# Reshaping a minibinder for RatA

The starting design was a 63-residue minibinder with a helix and three strands, modelled against the ribosome association toxin RatA from a Myxococcales bacterium.

Target: MQIEADAVIPFPRDSVFRTYRDDLPALIEFLPHVRRIEALGREESSSRIQTLYTWHGGGDIPIPVQRGLGDNTFRWDERSVWDEDSWSSAWTIETRAFHDAVRCSGRHRFIALGQRTRLEIEGSMSFDLRAIKALPAFLAEGLATTVEQFVSRQITANLLSVSDAITRYLESRTQV

Starting design: MTEQTADLDYRGPAGTNEGEILAALIEAALRSMPEYEEVDVTATVVRATRRYVDYRLRITIRR

In silico complex, binder last:
């Protein structure tokens, strides 16, 4: 399943890039579906920085799944390599839920548009839920594809919500 | 008026309610498909320990 999205952030590229790389835990008040982000690792090697963040989803359930399940907690790990020479990152997202059924990887590109930034997101996602394969044939094939589509849309929405959170965060820091 | 039922056994970690979330995900997916008139997916806890919860998901559809 392909992931493609973009956003324009009304701040300079260096600020946007470094905020995304270094300040994710500080964005939490602008991320309504995320309870906490933990910075678990940071390694510098030459011109590249590797980061490990753990995301704790919660509060409201994503729009496609609105059954009133109360407080549900999703946890996923984000591993990224950040390159300031190209203003890009390569990322991998893995959930610990559903026996590690969801794996997603891709790239962010940060393009300067004067004092604004275009964030381009592209990637791919796989969804391998072994439990679905045990279902009768009348359910198995169409269900897996449809579940993958729902999960892909949710991941894309989450990636886009970070761009809005960065905008709001940087606005809050520049107010006089 | 064809009604079909399938059961799915699922083990998730304790404290996560993964079986209920999976049931909701399967139900939402099936309801988005034009083949089905009615869809019901329920998760029932069969056994719970300190480490895991065993769920039985019952999927009922009508075409």
């Amino acid at each position: 399943m392909q992931i493609e999205a973009d956003a324009v952030i009304p701040f300079p590229r260096d600020s946007v890039f470094r905020t995304y790389r270094d300040d994710l835990p500080a964005l939490i008040e602008f991320l309504p579906h995320v309870r906490r982000i933990e910075a678990l690792g940071r390694e510098e090697s030459s011109s590249r920085i590797q980061t490990l963040y753990t995301w704790h989803g919660g509060g409201d359930i994503p729009i496609p799944v609105q059954r009133g399940l109360g407080d549900n907690t999703f946890r996923w790990d984000e591993r990224s390599v950040w390159d300031e020479d190209s203003w890009s990152s390569a990322w991998t997202i893995e959930t610990r839920a559903f026996h590690d059924a969801v794996r997603c990887s891709g790239r962010h590109r940060f393009i300067a548009l004067g004092q604004r930034t275009r964030l381009e997101i592209e990637g791919s996602m796989s969804f391998d839920l072994r439990a679905i394969k045990a279902l009768p044939a009348f359910l198995a094939e169409g269900l897996a594809t449809t579940v993958e589509q729902f999960v892909s849309r949710q991941i894309t929405a989450n990636l886009l919500s970070v761009s809005d959170a960065i905008t709001r965060y940087l606005e809050s820091r520049t107010q006089v | 008026m064809t009604e079909q039922t399938a059961d799915l056994d699922y083990r998730g970690p304790a404290g996560t309610n993964e079986g209920e979330i999976l049931a909701a995900l399967i139900e939402a997916a099936l309801r988005s498909m034009p083949e089905y008139e009615e869809v019901d997916v329920t998760a029932t806890v069969v056994r719970a320990t300190r480490r895991y919860v065993d769920y039985r998901l019952r999927i009922t559809i009508r075409r």

The binder's helix lay against target Phe98 and a target helix bearing Leu143, Val147 and Phe150. Its first and third strands met the target loop around Leu135 to Leu139. All structures and outcomes here were computed predictions, not measurements.

## Ile61→Leu

Binder Ile61, on the third strand, rested against target Phe138 and Leu139. Carrying leucine, the binder was predicted to attach more firmly, and the substitution was kept. Leu61 only grazed those residues, but binder Ser32 gained a hydrogen bond to target Arg153, so the benefit may have been indirect.

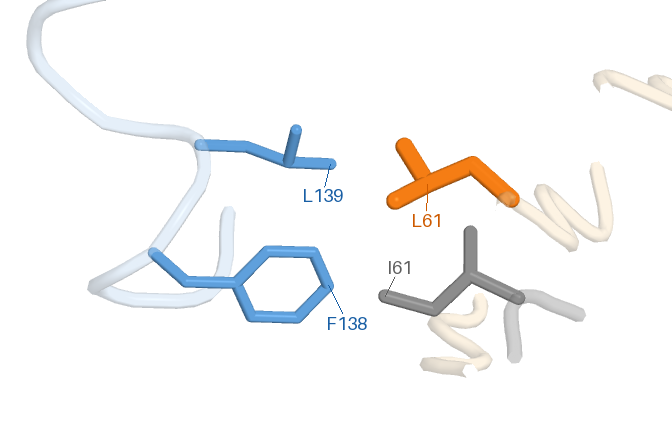
Ile61→Leu beside target Phe138 and Leu139, with the old side chain gray, the new one orange and target residues blue. The close-ups each come from a single predicted structure, whose polar contacts are dashed; only those that persist from model to model count as bonds in the text.

## Tyr10→Glu and Asn17→Pro

On the binder's first strand, Tyr10 touched target Phe98, His99 and Ala131, while the binder's loop residue Asn17 brushed target Gln66 and Leu69. This variant was expected to bind far more weakly than the best design so far. No reliable pose emerged; losing the aromatic ring or stiffening the loop could have been responsible.

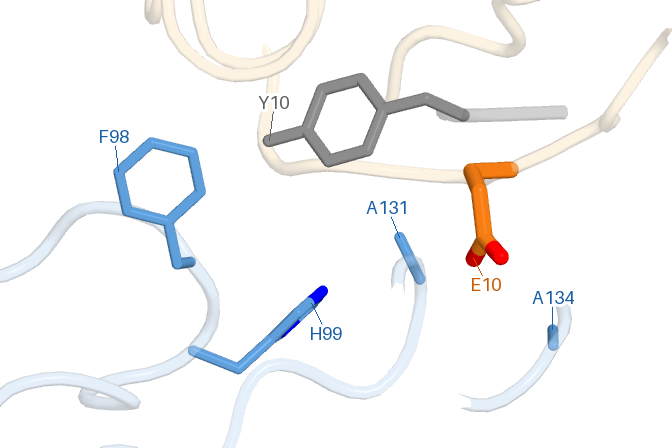
Tyr10→Glu with target Phe98, His99, Ala131 and Ala134.

## Ala6→Ser

Binder Ala6, on the first strand, sat against target Pro136 and Phe138. For the serine variant, predicted binding deteriorated. The pose shifted and Ser6 made no lasting contact, suggesting that a hydroxyl suited this nonpolar patch poorly.

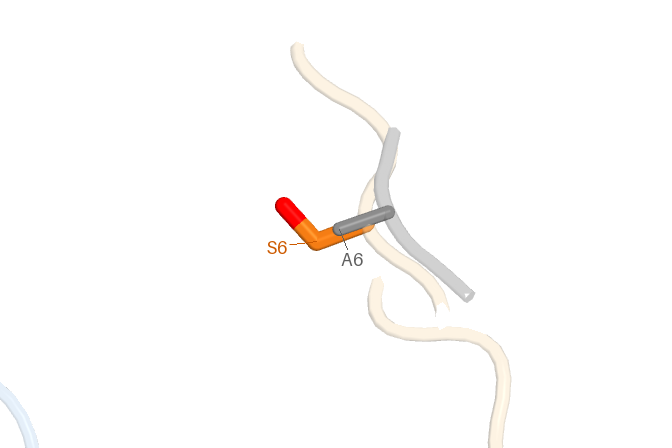
Ala6→Ser, with the old binder laid onto the new pose.

## Glu18→Leu and Leu22→Met

In the binder's helix, Glu18 touched target Ala97 and hydrogen-bonded to the backbone of target Phe98, while binder Leu22 met target Phe98 and Ile132. Introduced together, the substitutions produced a large loss in predicted binding. The binder could not be placed confidently, perhaps because leucine's side chain cannot make that hydrogen bond, though either change could have contributed.

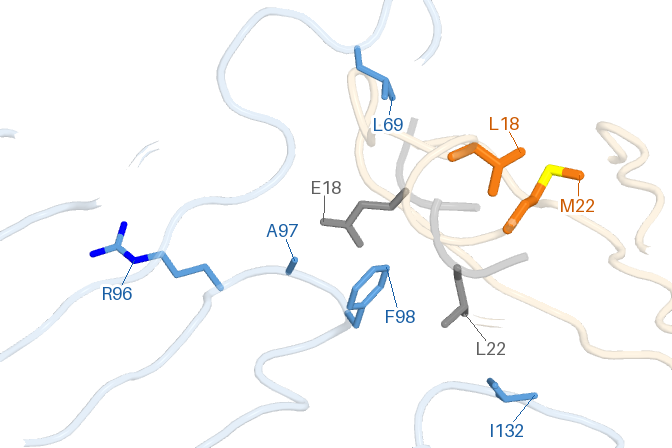
Glu18→Leu and Leu22→Met overlaid on the earlier pose, near target Ala97, Phe98 and Ile132.

## Arg11→His

Binder Arg11, on the first strand, made a backbone hydrogen bond to target His99. With histidine, the modelled binder held the target less firmly. That bond survived, so the contacts did not explain the loss.

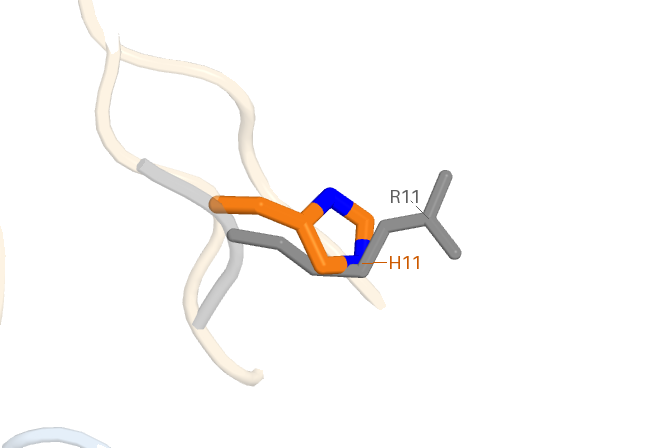
Arg11→His in close-up.

## Glu18→Val

This design changed only binder Glu18, the hydrogen-bond partner of target Phe98. In the valine variant, predicted binding was far weaker than in the best design so far. The pose was uncertain, as with leucine here, suggesting that the polar link mattered.

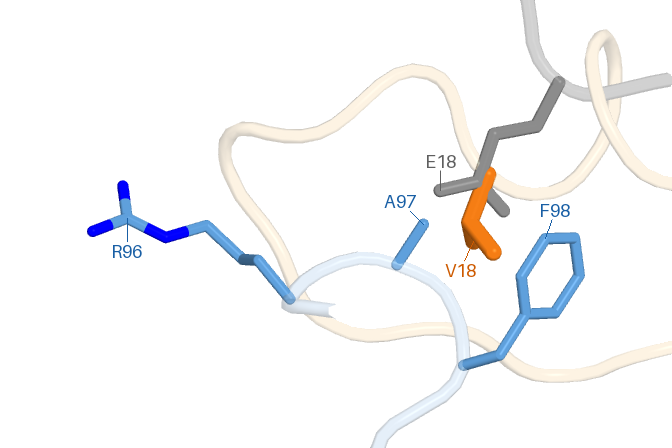
Glu18→Val with target Arg96, Ala97 and Phe98.

## Leu22→His

Binder Leu22 nestled against target Phe98 and Ile132. Carrying histidine, the binder was expected to attach far less firmly. It found no dependable pose, plausibly because a polar ring fitted badly between hydrophobic neighbors.

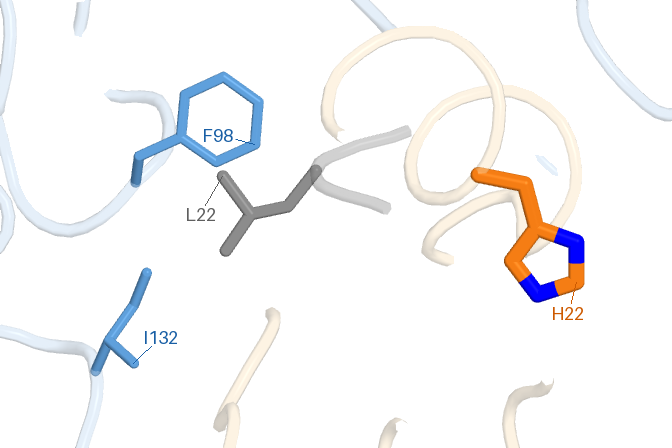
Leu22→His overlaid on the earlier pose, beside target Phe98 and Ile132.

## Asp9→Glu, Thr16→Leu and Glu20→Met

Binder Asp9, on the first strand, shared a backbone hydrogen bond with target Lys133. The binder's loop Thr16 and helix Glu20 skimmed target Leu69 and Gln66, respectively. The variant showed stronger predicted binding, and all three substitutions were carried forward.

Leu16 now leaned on target Arg96 and Met20 on target Leu69, while Glu9 only grazed target Ala131. Added nonpolar packing may have outweighed the lost hydrogen bonds to target Lys133 and His99.

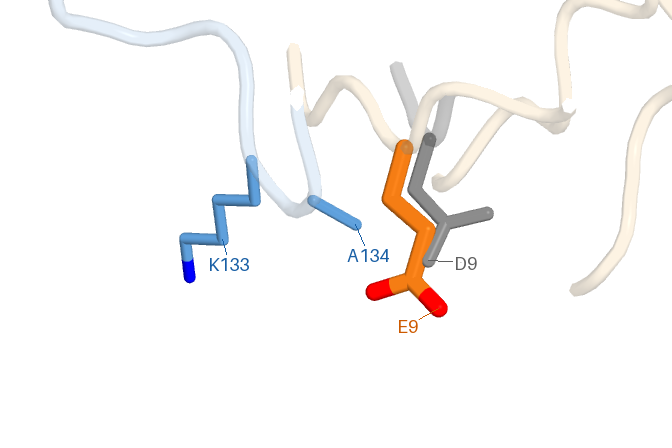
Asp9→Glu with target Lys133 and Ala134.

## Thr5→Trp, Tyr10→Phe and Leu61→Ile

On the binder's strands, Thr5 brushed target Phe138, Leu61 pressed against it, and Tyr10 met target Phe98 and Ala131. For this variant, predicted binding stayed about the same, and it was not kept. Trp5 still made little contact, Phe10 lost target Phe98 and Ile61 added target Leu139, so gains and losses may have cancelled.

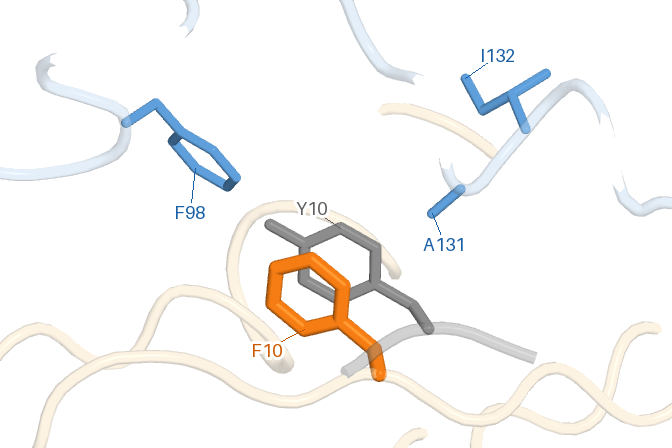
Tyr10→Phe with target Phe98, Ala131 and Ile132.

## Ala6→Pro, Tyr10→Arg and Tyr36→Leu

Binder Ala6 touched target Pro136 and Phe138, binder Tyr10 met target Phe98 and Ala131, and the binder's loop Tyr36 skimmed target Leu139. Introduced into the best design so far, these substitutions sharply reduced predicted binding. No clear pose remained. Proline may have disrupted the strand, or arginine the packing, but neither was tested alone.

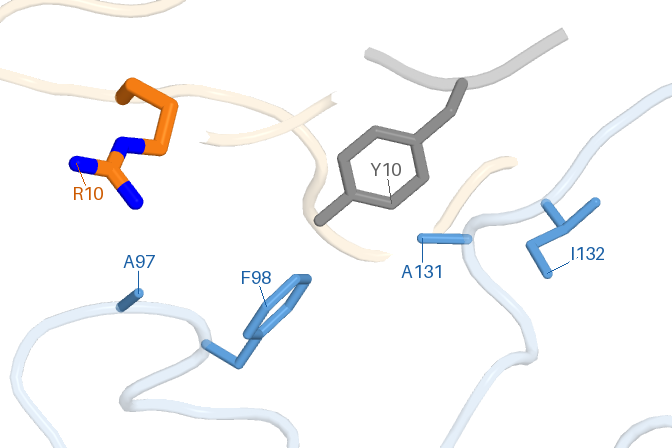
Tyr10→Arg overlaid on the earlier pose, near target Ala97, Phe98, Ala131 and Ile132.

## Gln4→Phe and Asn17→Leu

Binder Gln4, on the first strand, lay against target Phe138, and binder Asn17 grazed target Gly68 to Gly70. With both replaced, the modelled binder held the target far less firmly. Without a trustworthy pose, the contacts offered no explanation.

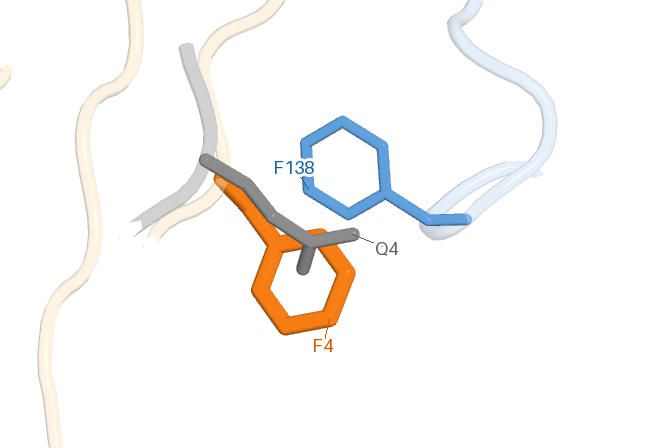
Gln4→Phe overlaid on the earlier pose, beside target Phe138.

## Asn17→Asp and Met33→Glu

In the binder's loops, Asn17 lightly touched target Gly68 to Gly70, and Met33 rested on target Thr146. In this variant, the predicted bond with the target was stronger, and both substitutions stayed. Asp17 made no consistent contact and Glu33 still met Thr146. The contacts left the gain unexplained, although attraction to positive residues such as target Arg153 was possible.

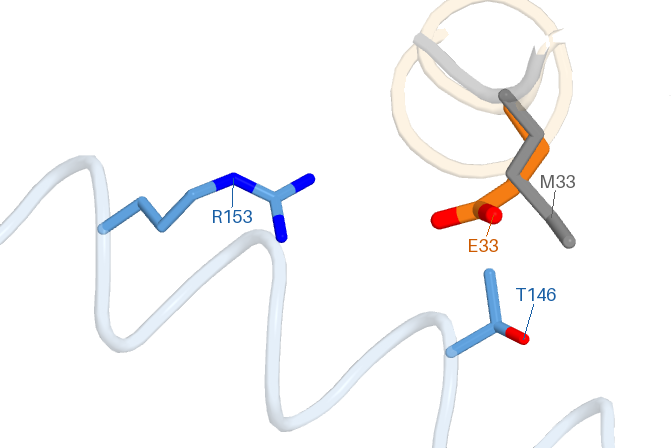
Met33→Glu with target Thr146 and Arg153.

## Gln4→Val and Ala6→Tyr

Binder Gln4 and Ala6 both touched target Phe138, with Ala6 also meeting target Pro136. Carrying these substitutions, the binder was predicted to attach less firmly. Val4 lost steady contact, while Tyr6 reached target Phe138 and Leu139. Binder Ile59 and Leu61 lost their hold on that pair, perhaps crowded out by the ring.

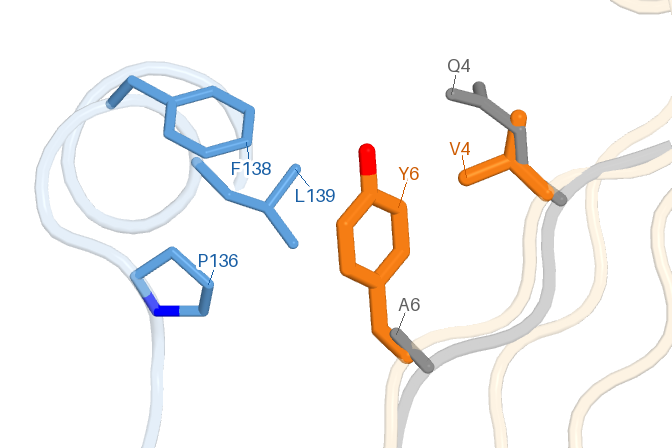
Gln4→Val and Ala6→Tyr with target Pro136, Phe138 and Leu139.

## Ile26→Phe

Ile26, in the binder's helix, contacted target Leu143. The phenylalanine variant was expected to bind far more weakly than the best design so far. Yet Phe26 reached target Leu129, Ile132 and Val147 as well as Leu143. The ring may have been too bulky: more contact need not mean a better fit.

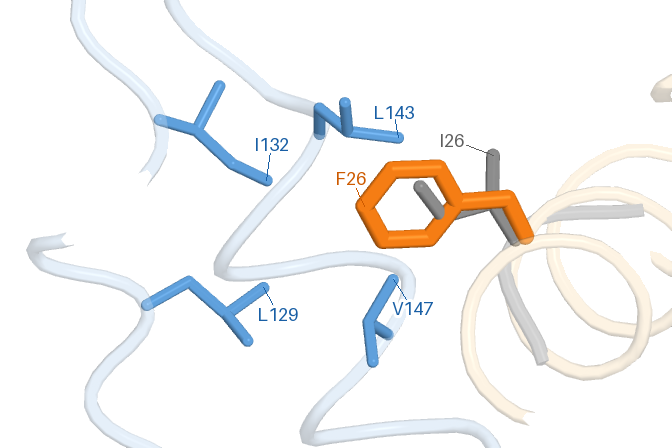
Ile26→Phe among target Leu129, Ile132, Leu143 and Val147.

## Glu9→Asp

By now, binder Glu9 had formed the backbone hydrogen bond with target Lys133. For the aspartate variant, predicted binding was essentially unchanged, and glutamate stayed. Asp9 only brushed target Ala131 to Lys133. Either acid apparently served, hinting that the earlier triple substitution owed more to its other changes.

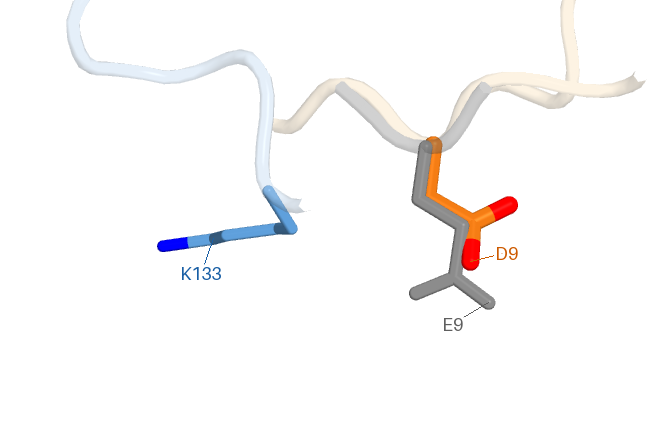
Glu9→Asp beside target Lys133.

## Glu9→Met and Leu22→Asn

Binder Glu9 bonded to the backbone of target Lys133, and binder Leu22 sat against target Phe98 and Ile132. Introduced together, the substitutions produced a large drop in predicted binding. Met9 lost its hydrogen bond. Asn22 touched target Ala97 and hydrogen-bonded to the backbone of target Phe98, but left Ile132. As with histidine, polarity at position 22 may have hurt, though Met9 could have contributed.

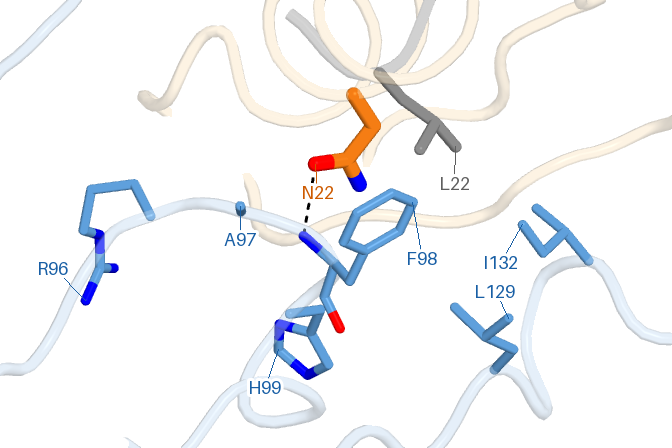
Leu22→Asn with target residues including Ala97, Phe98 and Ile132.

## Ile59→Val

Binder Ile59, on the third strand, rested on target Leu139. With valine, the modelled binder held the target more firmly, and the substitution was kept. Val59 retained that contact, while binder Glu9 settled against target Lys133 and Ala134, and binder Asp17 against target Leu69. The smaller side chain may have allowed closer seating.

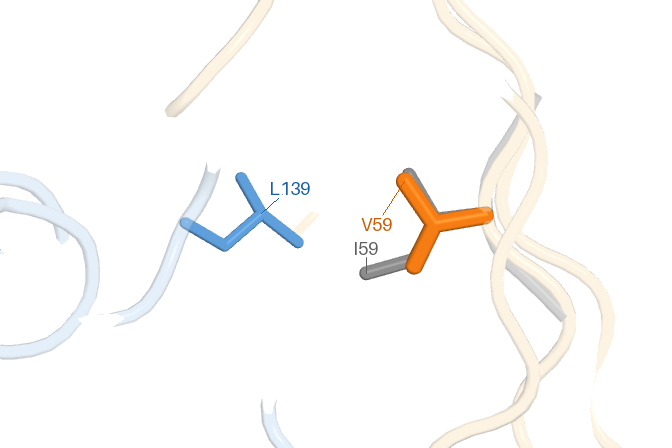
Ile59→Val beside target Leu139.

## What RatA wants from a binder

The best design overall combined Asp9→Glu, Thr16→Leu, Asn17→Asp, Glu20→Met, Met33→Glu, Ile59→Val and Ile61→Leu. Its predicted binding was far better than the starting design's, and its interface was confidently modelled.

Final design: MTEQTADLEYRGPAGLDEGMILAALIEAALRSEPEYEEVDVTATVVRATRRYVDYRLRVTLRR

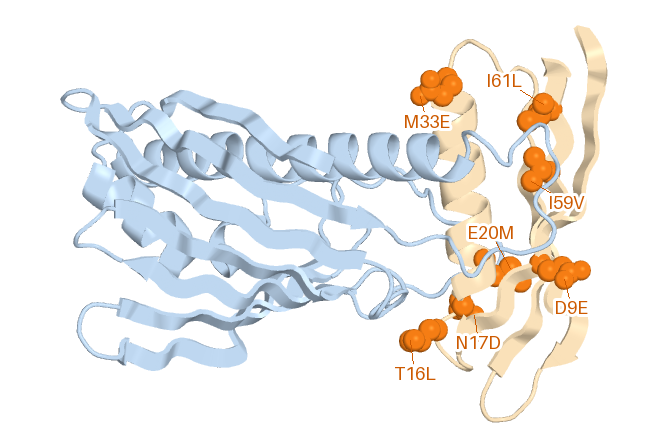
The final complex, with the target pale blue, the binder pale orange and the changed side chains as orange spheres.

The predictions favor a hydrophobic helix face, with binder Ile21 and Leu22 against target Phe98, and binder Leu25, Ile26, Ala28, Ala29 and Leu30 along the target helix. Hydrogen bonds flank this face, from binder Glu18 to the backbone of target Phe98 and from binder Ser32 to target Arg153.

On the binder's strands, they favor small, nonpolar Ala6 and aliphatic Leu8, Val59 and Leu61 against the target loop from Ile132 to Leu139. Either acid suits binder position 9, and position 10 probably needs an aromatic ring. They argue against serine at binder position 6, histidine at 11, nonpolar replacements for Glu18, polar side chains at 22 and a bulky ring at 26.